Interviewer: How does a small protein cover exposed hydrophobic side chains while accommodating the charges around them? That is the problem posed by this target, a LexA repressor DNA-binding domain-containing protein from Hyphomicrobiales.

The target sequence is: MGLTQRQADCLRVIRERLAQSGVPPTYDEICLQLGVASKSTVARLVDALVERGHLRRMPHLARGLALAGEFSAKAEAGLSRLQERMGCSRAELVRRAVEDFVAREVQQ

The starting minibinder, 69 residues long, is: MSNEEKLKVIEKVLKRLFDHFYIDENEDGNPELGFVPKDENQESVDLASLMWLYIQSEGLVEEFRKLIS

Computed backbone of the complex, before any changes:
Amino acid sequence: MGLTQRQADCLRVIRERLAQSGVPPTYDEICLQLGVASKSTVARLVDALVERGHLRRMPHLARGLALAGEFSAKAEAGLSRLQERMGCSRAELVRRAVEDFVAREVQQ
Amino acid sequence: MSNEEKLKVIEKVLKRLFDHFYIDENEDGNPELGFVPKDENQESVDLASLMWLYIQSEGLVEEFRKLIS
């Protein structure tokens, strides 16, 4: 998947900051490093990276560039279908799946 | 398996999938799992989401926070 130069630069800044300090940069920090005057420009770059699957957004936290708990549309549809078929709650399906995964992981 | 043993396996898996992960708080003060994918792999992101939903639904957020701190 091809990125524009600005999108690639934004992704590079995020990755370099994580390599250096172990925490993601804020939008203000990205602005400073890219030489961009507006956080809205950074927000658009981050949105493009999220849309293309390079990042996941934590929309209310400046340091949260990726967030667990949101499934892809395909995964969400599959989960909903299994809930209907098996007649169990989402939480129960998740518990079964994770505990089965963990058990297999230990036995390797 | 004890809850502690399950969480250690989950931590091991997340460390394999991501360059970095952490627990942060949303604007309401509720915990959320954040991470940076190594390979921009949607399956890895969906798996992390599944693990996090499990941790939340089983009431293990604070135990997991202690483990990864």

Designer: Every structure here, and every effect of a sequence change, comes from computational prediction rather than measurement.

Interviewer: The first step is G34M/E40N. Binder Gly34, in the second strand, grazes target Ala66 and Leu67, while loop residue Glu40 has no steady partner. Does binding survive intact?

Designer: Yes, and it is predicted to improve, making this the current lead. The pose shifts, with Met34 against target Met58, Ala66 and Ala68, and Asn40 against target His54. Methionine plausibly covers nonpolar surface that glycine leaves bare, though either replacement could be responsible.

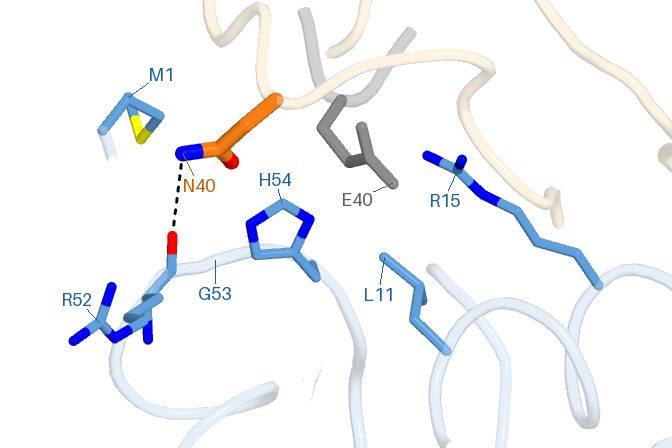
E40N is shown near target Arg52, Gly53 and His54, with the old side chain gray, the new one orange and target residues blue. The close-ups each come from a single predicted structure, whose polar contacts are dashed; the text goes by what most predictions agree on, which may be fewer bonds.

Interviewer: How do you rate K6G/E58D? Binder Lys6 forms a salt bridge with target Glu99 and touches Val102, while binder Glu58 sits near that same glutamate.

Designer: Very harmful, most likely. No reliable pose emerges. Glycine removes the bridging charge and may loosen the first helix, but I cannot separate that from shortening Glu58.

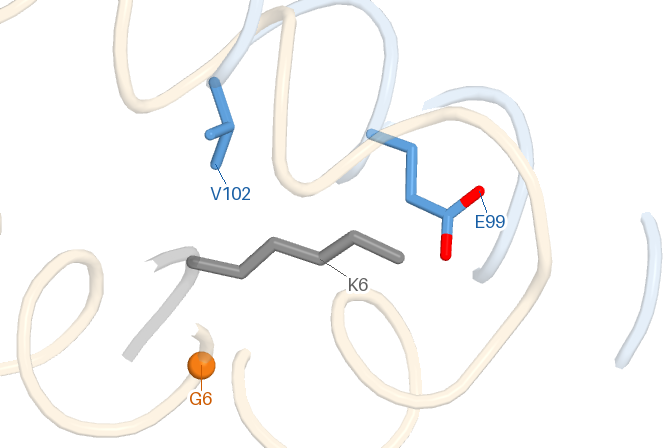
K6G is laid onto the earlier pose beside target Glu99 and Val102.

Interviewer: Would you keep M34G/N40P or drop it? Binder Met34 covers target Met58, Ala66 and Ala68, and Asn40 meets target His54.

Designer: Drop it; predicted binding suffers. The binder shifts, Gly34 only brushes target Ala66 and Leu67, and Pro40 hardly reaches target Arg57. That fits a useful role for methionine, although proline may also constrain the loop.

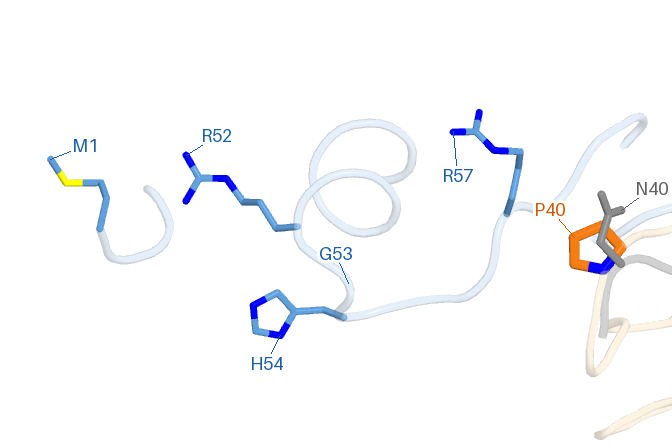
N40P appears with target His54 and Arg57.

Interviewer: In E25K/D46A, binder Glu25 skims target Leu61, while Asp46 hydrogen-bonds to target Ser72 and rests against Phe71 and Ala75. Does binding hold up?

Designer: No, it is expected to weaken. Lys25 gains a backbone hydrogen bond with target Arg56, but Ala46 has no lasting contact. Losing the bonds to Ser72 is a likely cost.

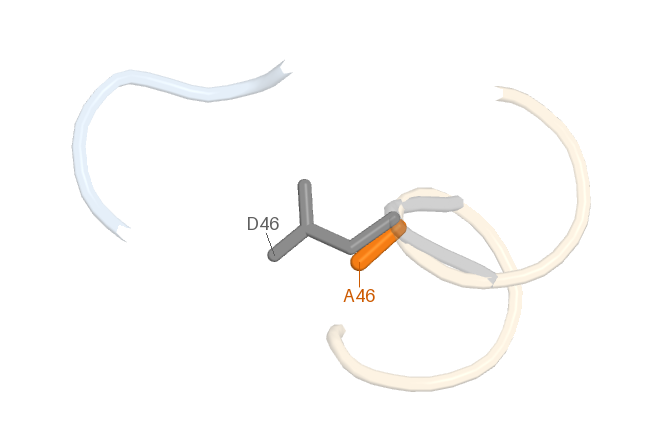
D46A is shown with the old binder laid onto the new pose.

Interviewer: Rate M1W/M34D. Binder Met1 lies on target Val102 and Val106, and Met34 on target Met58, Ala66 and Ala68.

Designer: Strongly harmful, by prediction, with no dependable placement. Aspartate would be costly to bury on that nonpolar patch, and tryptophan may fit poorly against the valines.

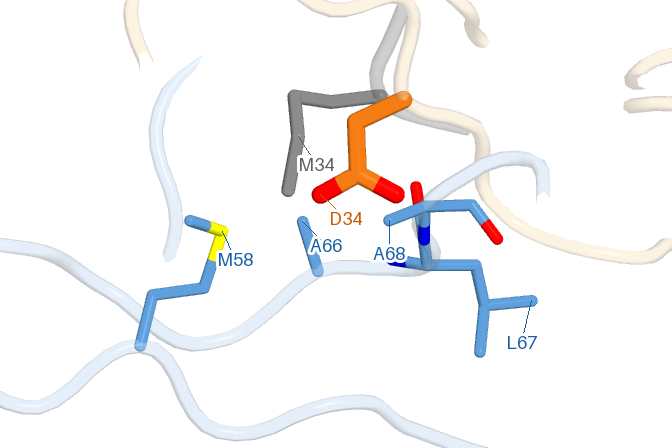
M34D is overlaid on the earlier pose near target Met58, Ala66, Leu67 and Ala68.

Interviewer: Keep or drop E25L/P37Q/Y54R? Binder Glu25 grazes target Leu61, and Pro37 has a backbone hydrogen bond to target Arg15. Binder Tyr54, in the second helix, lies across target Arg95, Val98 and Glu99, hydrogen-bonding to the last.

Designer: Drop it; modelled binding suffers badly, and the pose is uncertain. Arginine may be a poor substitute for a ring that both packs and offers a hydroxyl, though the other replacements could contribute.

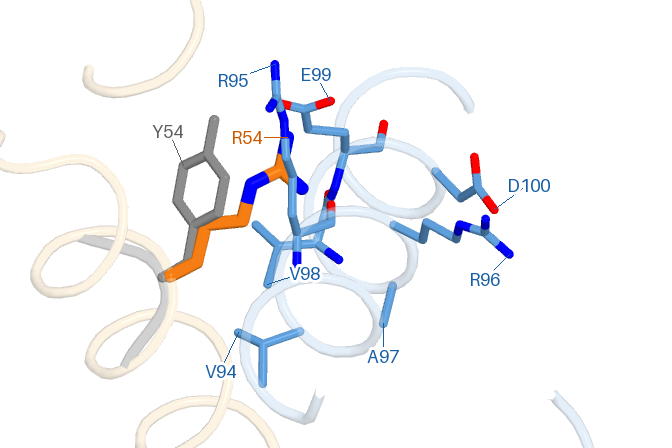
Y54R is placed on the earlier pose near target Arg95, Val98 and Glu99.

Interviewer: Does binding survive E27P/L53F? Binder Glu27 just reaches target His60, and Leu53 leans on target Phe71.

Designer: It weakens in the prediction. The pose moves, Pro27 has no steady partner, and Phe53 meets target Arg90, Ala91 and Val94. The ring may be too bulky for leucine's place, or proline may distort its loop.

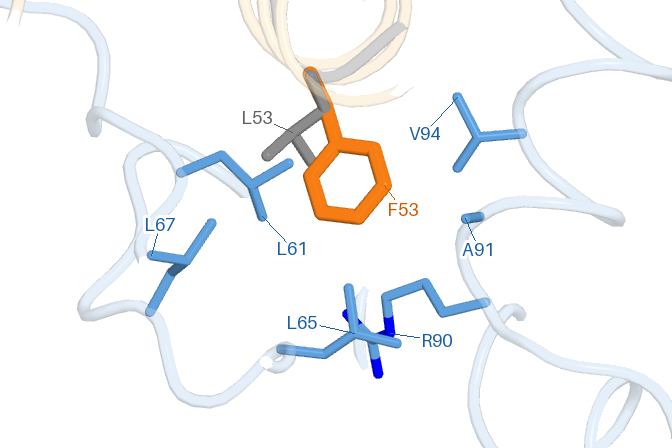
L53F appears near target Arg90, Ala91 and Val94, with the old binder laid onto the new pose.

Interviewer: What is your rating of K38D/L53V? Binder Lys38 brushes target Arg15, and Leu53 still touches target Phe71.

Designer: Harmful, most likely. Asp38 gains a backbone hydrogen bond with target Gly22, while Val53 contacts target Val94 instead of Phe71. Valine's shorter reach and weaker helix preference may outweigh that new bond.

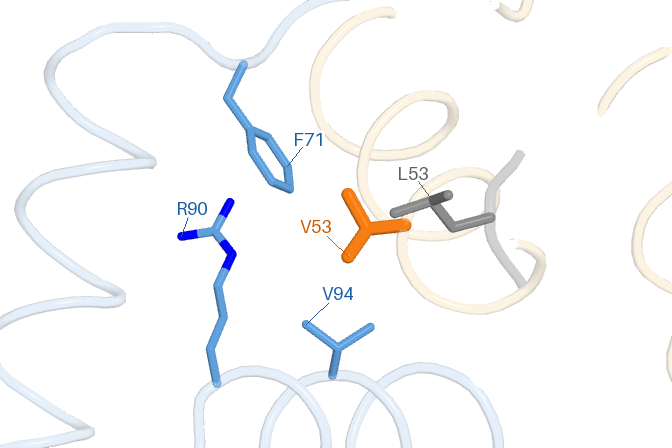
L53V is shown with target Phe71, Arg90 and Val94.

Interviewer: Would you keep V13G/L47Q? Binder Val13 and Leu47 both press on target Phe101, and Val13 also meets target Glu105.

Designer: Drop it; computed binding declines. Gly13 scarcely reaches the ring, and Gln47 makes no stable contact. Both replacements remove hydrophobic cover from Phe101, which probably explains the loss.

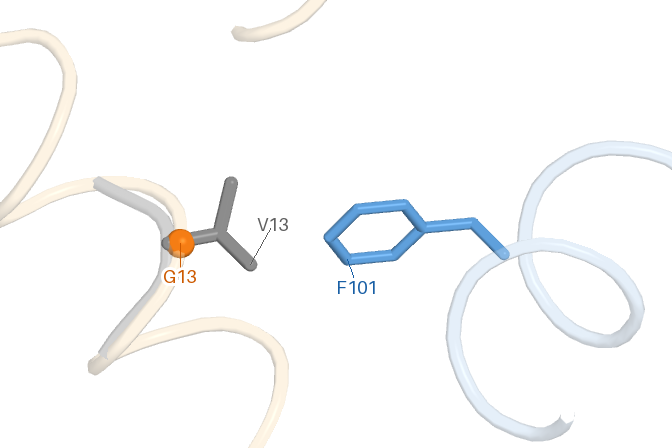
V13G faces target Phe101, with the old binder overlaid on the new pose.

Interviewer: Does binding withstand Y22Q/F35V? Binder Tyr22 lightly touches target Leu18, Leu65 and Ala66. Binder Phe35 pairs its backbone with target Leu67 and rests on Gly69.

Designer: Yes, predicted binding is about the same, and the current lead stays. The pose shifts, and neither new residue holds a steady contact. The contacts don't explain why this costs so little.

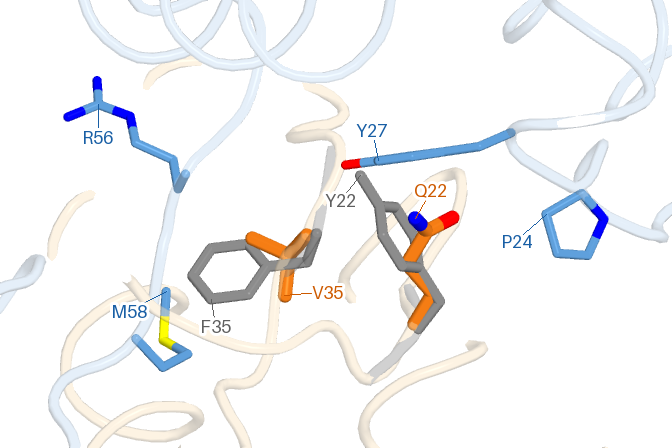
Y22Q/F35V appears with target Pro24, Tyr27, Arg56 and Met58, the old binder laid onto the new pose.

Interviewer: Rate K38A/E58K. Binder Lys38 skims target Arg15, and Glu58 lies near the like charge of target Glu99.

Designer: Very harmful, most likely. Ala38 has no regular partner, while Lys58 forms a salt bridge with Glu99 and lies against target Arg95. Repulsion from that arginine may offset the bridge, but the size of the loss is not clearly explained.

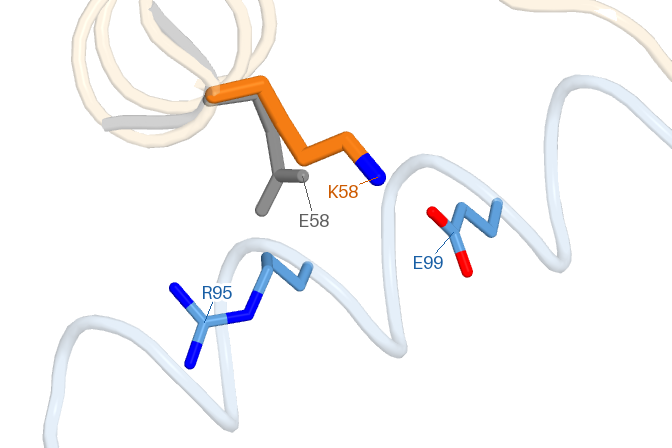
E58K is shown by target Arg95 and Glu99, with the old binder on the new pose.

Interviewer: Is D24L/Y54M one to keep? Binder Asp24 grazes target Leu61, while Tyr54 spans target Arg95, Val98 and Glu99.

Designer: Drop it; expected binding falls steeply, with no trustworthy pose. Methionine lacks both the ring and the hydroxyl that bonds to Glu99. Both variants lacking Tyr54 fare badly, which suggests it matters, though neither changes it alone.

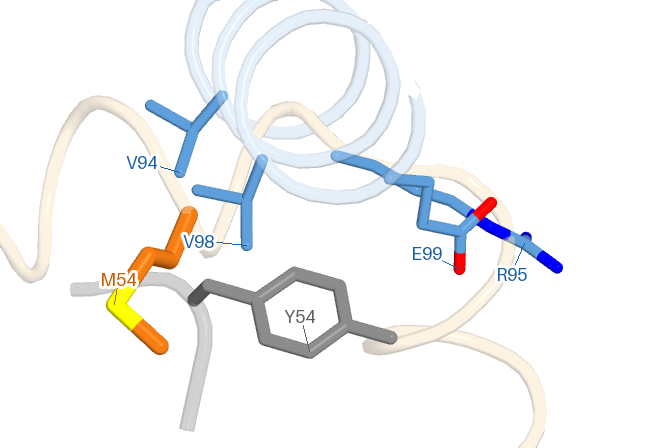
Y54M is laid onto the earlier pose beside target Val94, Arg95, Val98 and Glu99.

Interviewer: Does binding survive F35L/S49A/S57N? Binder Phe35 contacts target Leu67 and Gly69, Ser49 touches target Phe71, and binder Ser57 has no steady partner.

Designer: Yes, and modelled binding improves, so this becomes the current lead. Leu35 preserves the backbone pairing, Ala49 sits against target Glu70 and Phe71, and Asn57 brushes target Ala91 and Val94. Alanine may steady the helix and suit the aromatic neighbor, but its contribution is not isolated.

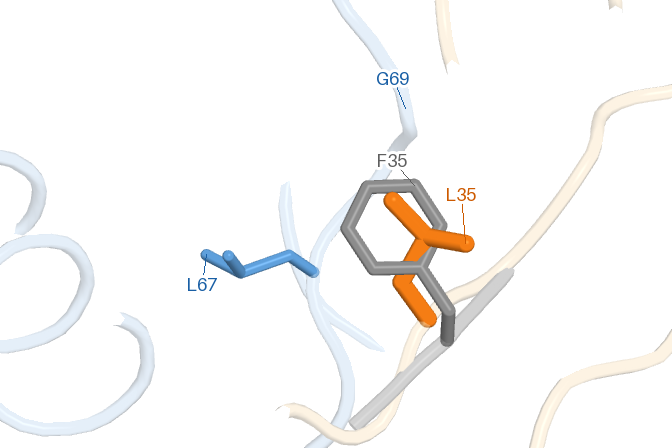
F35L appears beside target Leu67 and Gly69, with the old binder on the new pose.

Interviewer: How would you rate E27S/L53E? Binder Glu27 now skims target Glu51 and Arg52, and Leu53 touches target Phe71 and Val94.

Designer: Beneficial, most likely, and both replacements join the current lead. Ser27 has no lasting contact, while Glu53 stays against Val94 and forms a salt bridge with target Arg90. Glutamate seems suited to this boundary, offering methylene groups to the valine and a charged tip to the arginine.

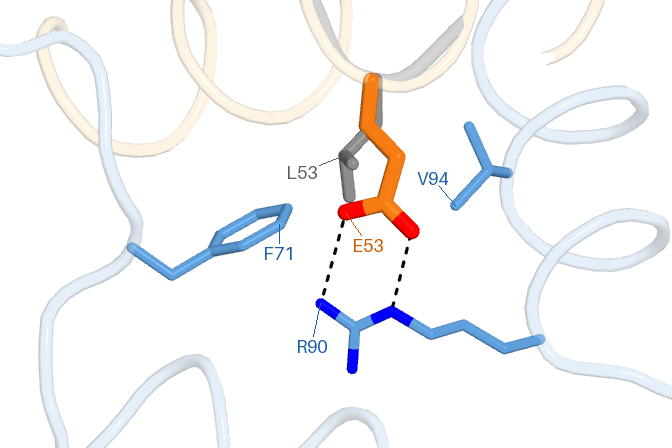
L53E is shown among target Phe71, Arg90 and Val94.

Interviewer: Keep or drop D24I/N40E/M51F? Binder Asp24 now forms a salt bridge with target Arg56, Asn40 bonds backbone to backbone with target Gln20, and Met51 touches target Phe101.

Designer: Either way; predicted binding hardly shifts, so the current lead stands. Ile24 rests on Arg56, Glu40 only grazes target Leu18, Ala19 and Gln20, and Phe51 reaches target Val98 as well as Phe101. Added packing may balance the lost polar bonds.

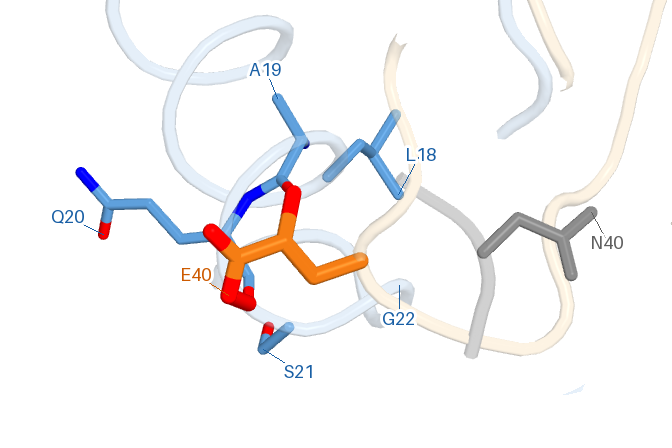
N40E appears alongside target Leu18 through Gly22.

Interviewer: Does binding come through E53Q/E58D intact? Binder Glu53 pairs with target Arg90 and touches Val94, while Glu58 now pairs with target Arg95.

Designer: No, it is predicted to weaken sharply. The pose shifts, and Gln53 keeps Val94 but loses its salt bridge. Asp58 retains its own bridge but sits near negatively charged target Glu99. Lost attraction and added repulsion could both contribute.

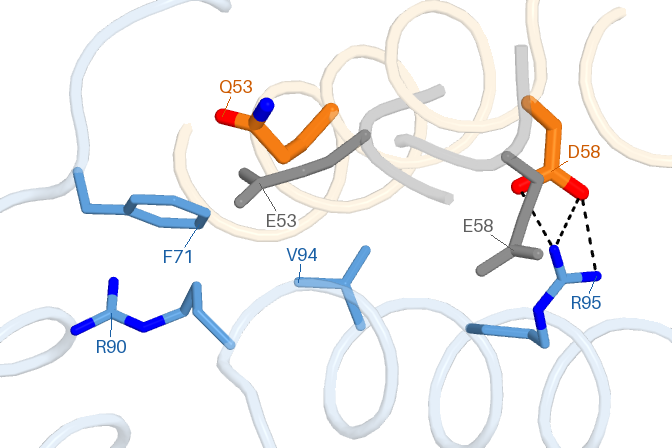
E53Q/E58D is shown with target Phe71, Arg90, Val94 and Arg95.

Interviewer: Rate P37W/N40Y. Binder Pro37 nestles against target Leu18 and Leu67, and Asn40 has its backbone bond to target Gln20.

Designer: Probably harmful. Trp37 keeps proline's partners and Tyr40 lies on target Leu18 and Ala19, but the loop's backbone bonds to target Ala19, Gln20 and Gly22 disappear. The bulky rings may push the loop out of alignment.

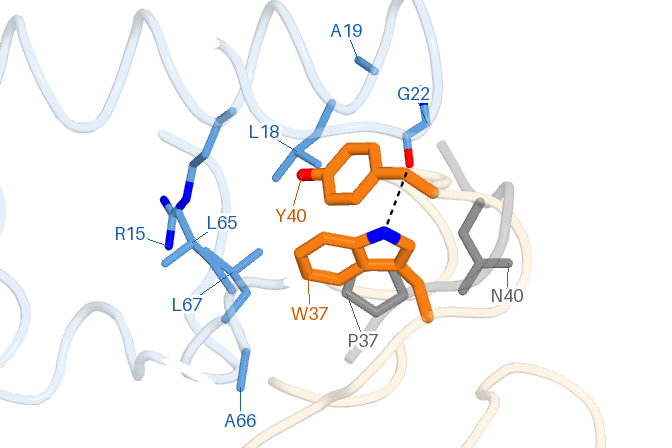
P37W/N40Y appears near target Leu18, Ala19, Gly22 and Leu67.

Interviewer: Would you keep M1I/V9W/L35K? Binder Met1 covers target Val102 and Val106, Val9 meets target Val102 and Glu105, and Leu35 pairs with target Leu67 and touches Gly69.

Designer: Drop it; computed binding suffers greatly. Trp9 keeps valine's partners, but Ile1 makes only glancing contact and Lys35 loses the backbone pairing. That pairing also vanishes with Y22Q/F35V at little cost, so it is unlikely to be the whole explanation.

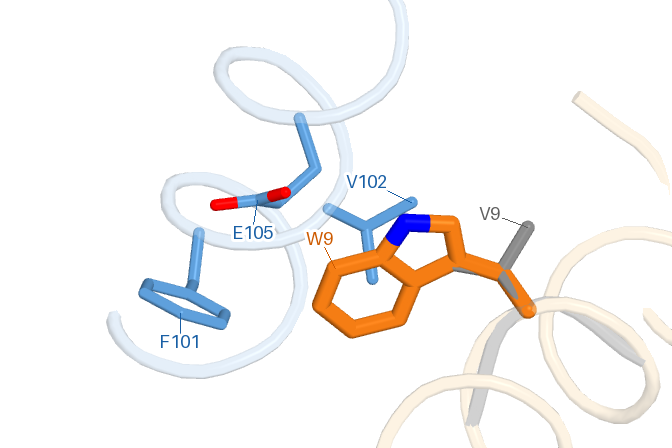
V9W is shown by target Phe101, Val102 and Glu105, with the old binder on the new pose.

Interviewer: Which design comes out best overall?

Designer: The one combining G34M/E40N, F35L/S49A/S57N and E27S/L53E. Its interface is confidently modelled, and its predicted binding is far better than that of the starting design.

Its sequence is: MSNEEKLKVIEKVLKRLFDHFYIDENSDGNPELMLVPKDNNQESVDLAALMWEYIQNEGLVEEFRKLIS

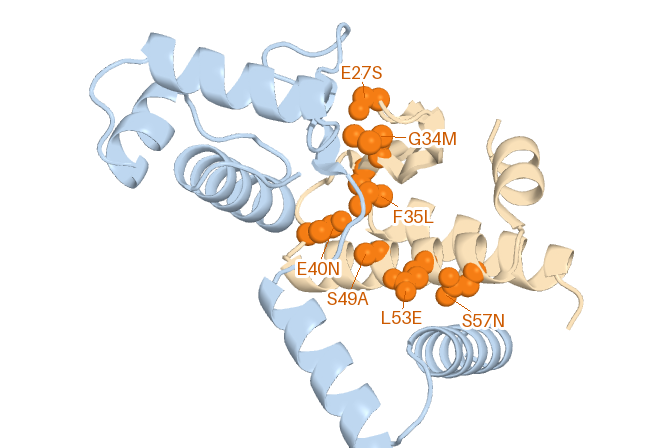
The whole final complex shows the target in pale blue and the binder in pale orange, with side chains that differ from the start as orange spheres.

Interviewer: What does this target want from a binder?

Designer: The predictions favor hydrophobic cover bordered by matching charges, although the replacements come in groups, so individual roles are inferred. Binder Met1, Val9, Val13, Leu47, Leu50 and Met51 supply nonpolar side chains for target Phe71 and the helical face from Val94 to Val106. Binder Tyr54 adds a ring and a hydrogen bond to target Glu99. Around them, binder Lys6 and Arg16 pair with target Glu99 and Glu105, while binder Glu53 and Glu58 pair with target Arg90 and Arg95.

Along target Ala66 to Ser72, they favor nonpolar side chains at binder positions 34 and 35, a small one at 49, and a hydrogen-bonding aspartate at 46. The binder loop from 38 to 41 holds on mainly through its backbone.

They argue against glycine at helical contacts, charge at 34 or 35, large rings at 37 and 40 together, and giving up Tyr54 or the glutamates at 53 and 58. A new salt bridge is not enough by itself, so weigh each charge against all its neighbors.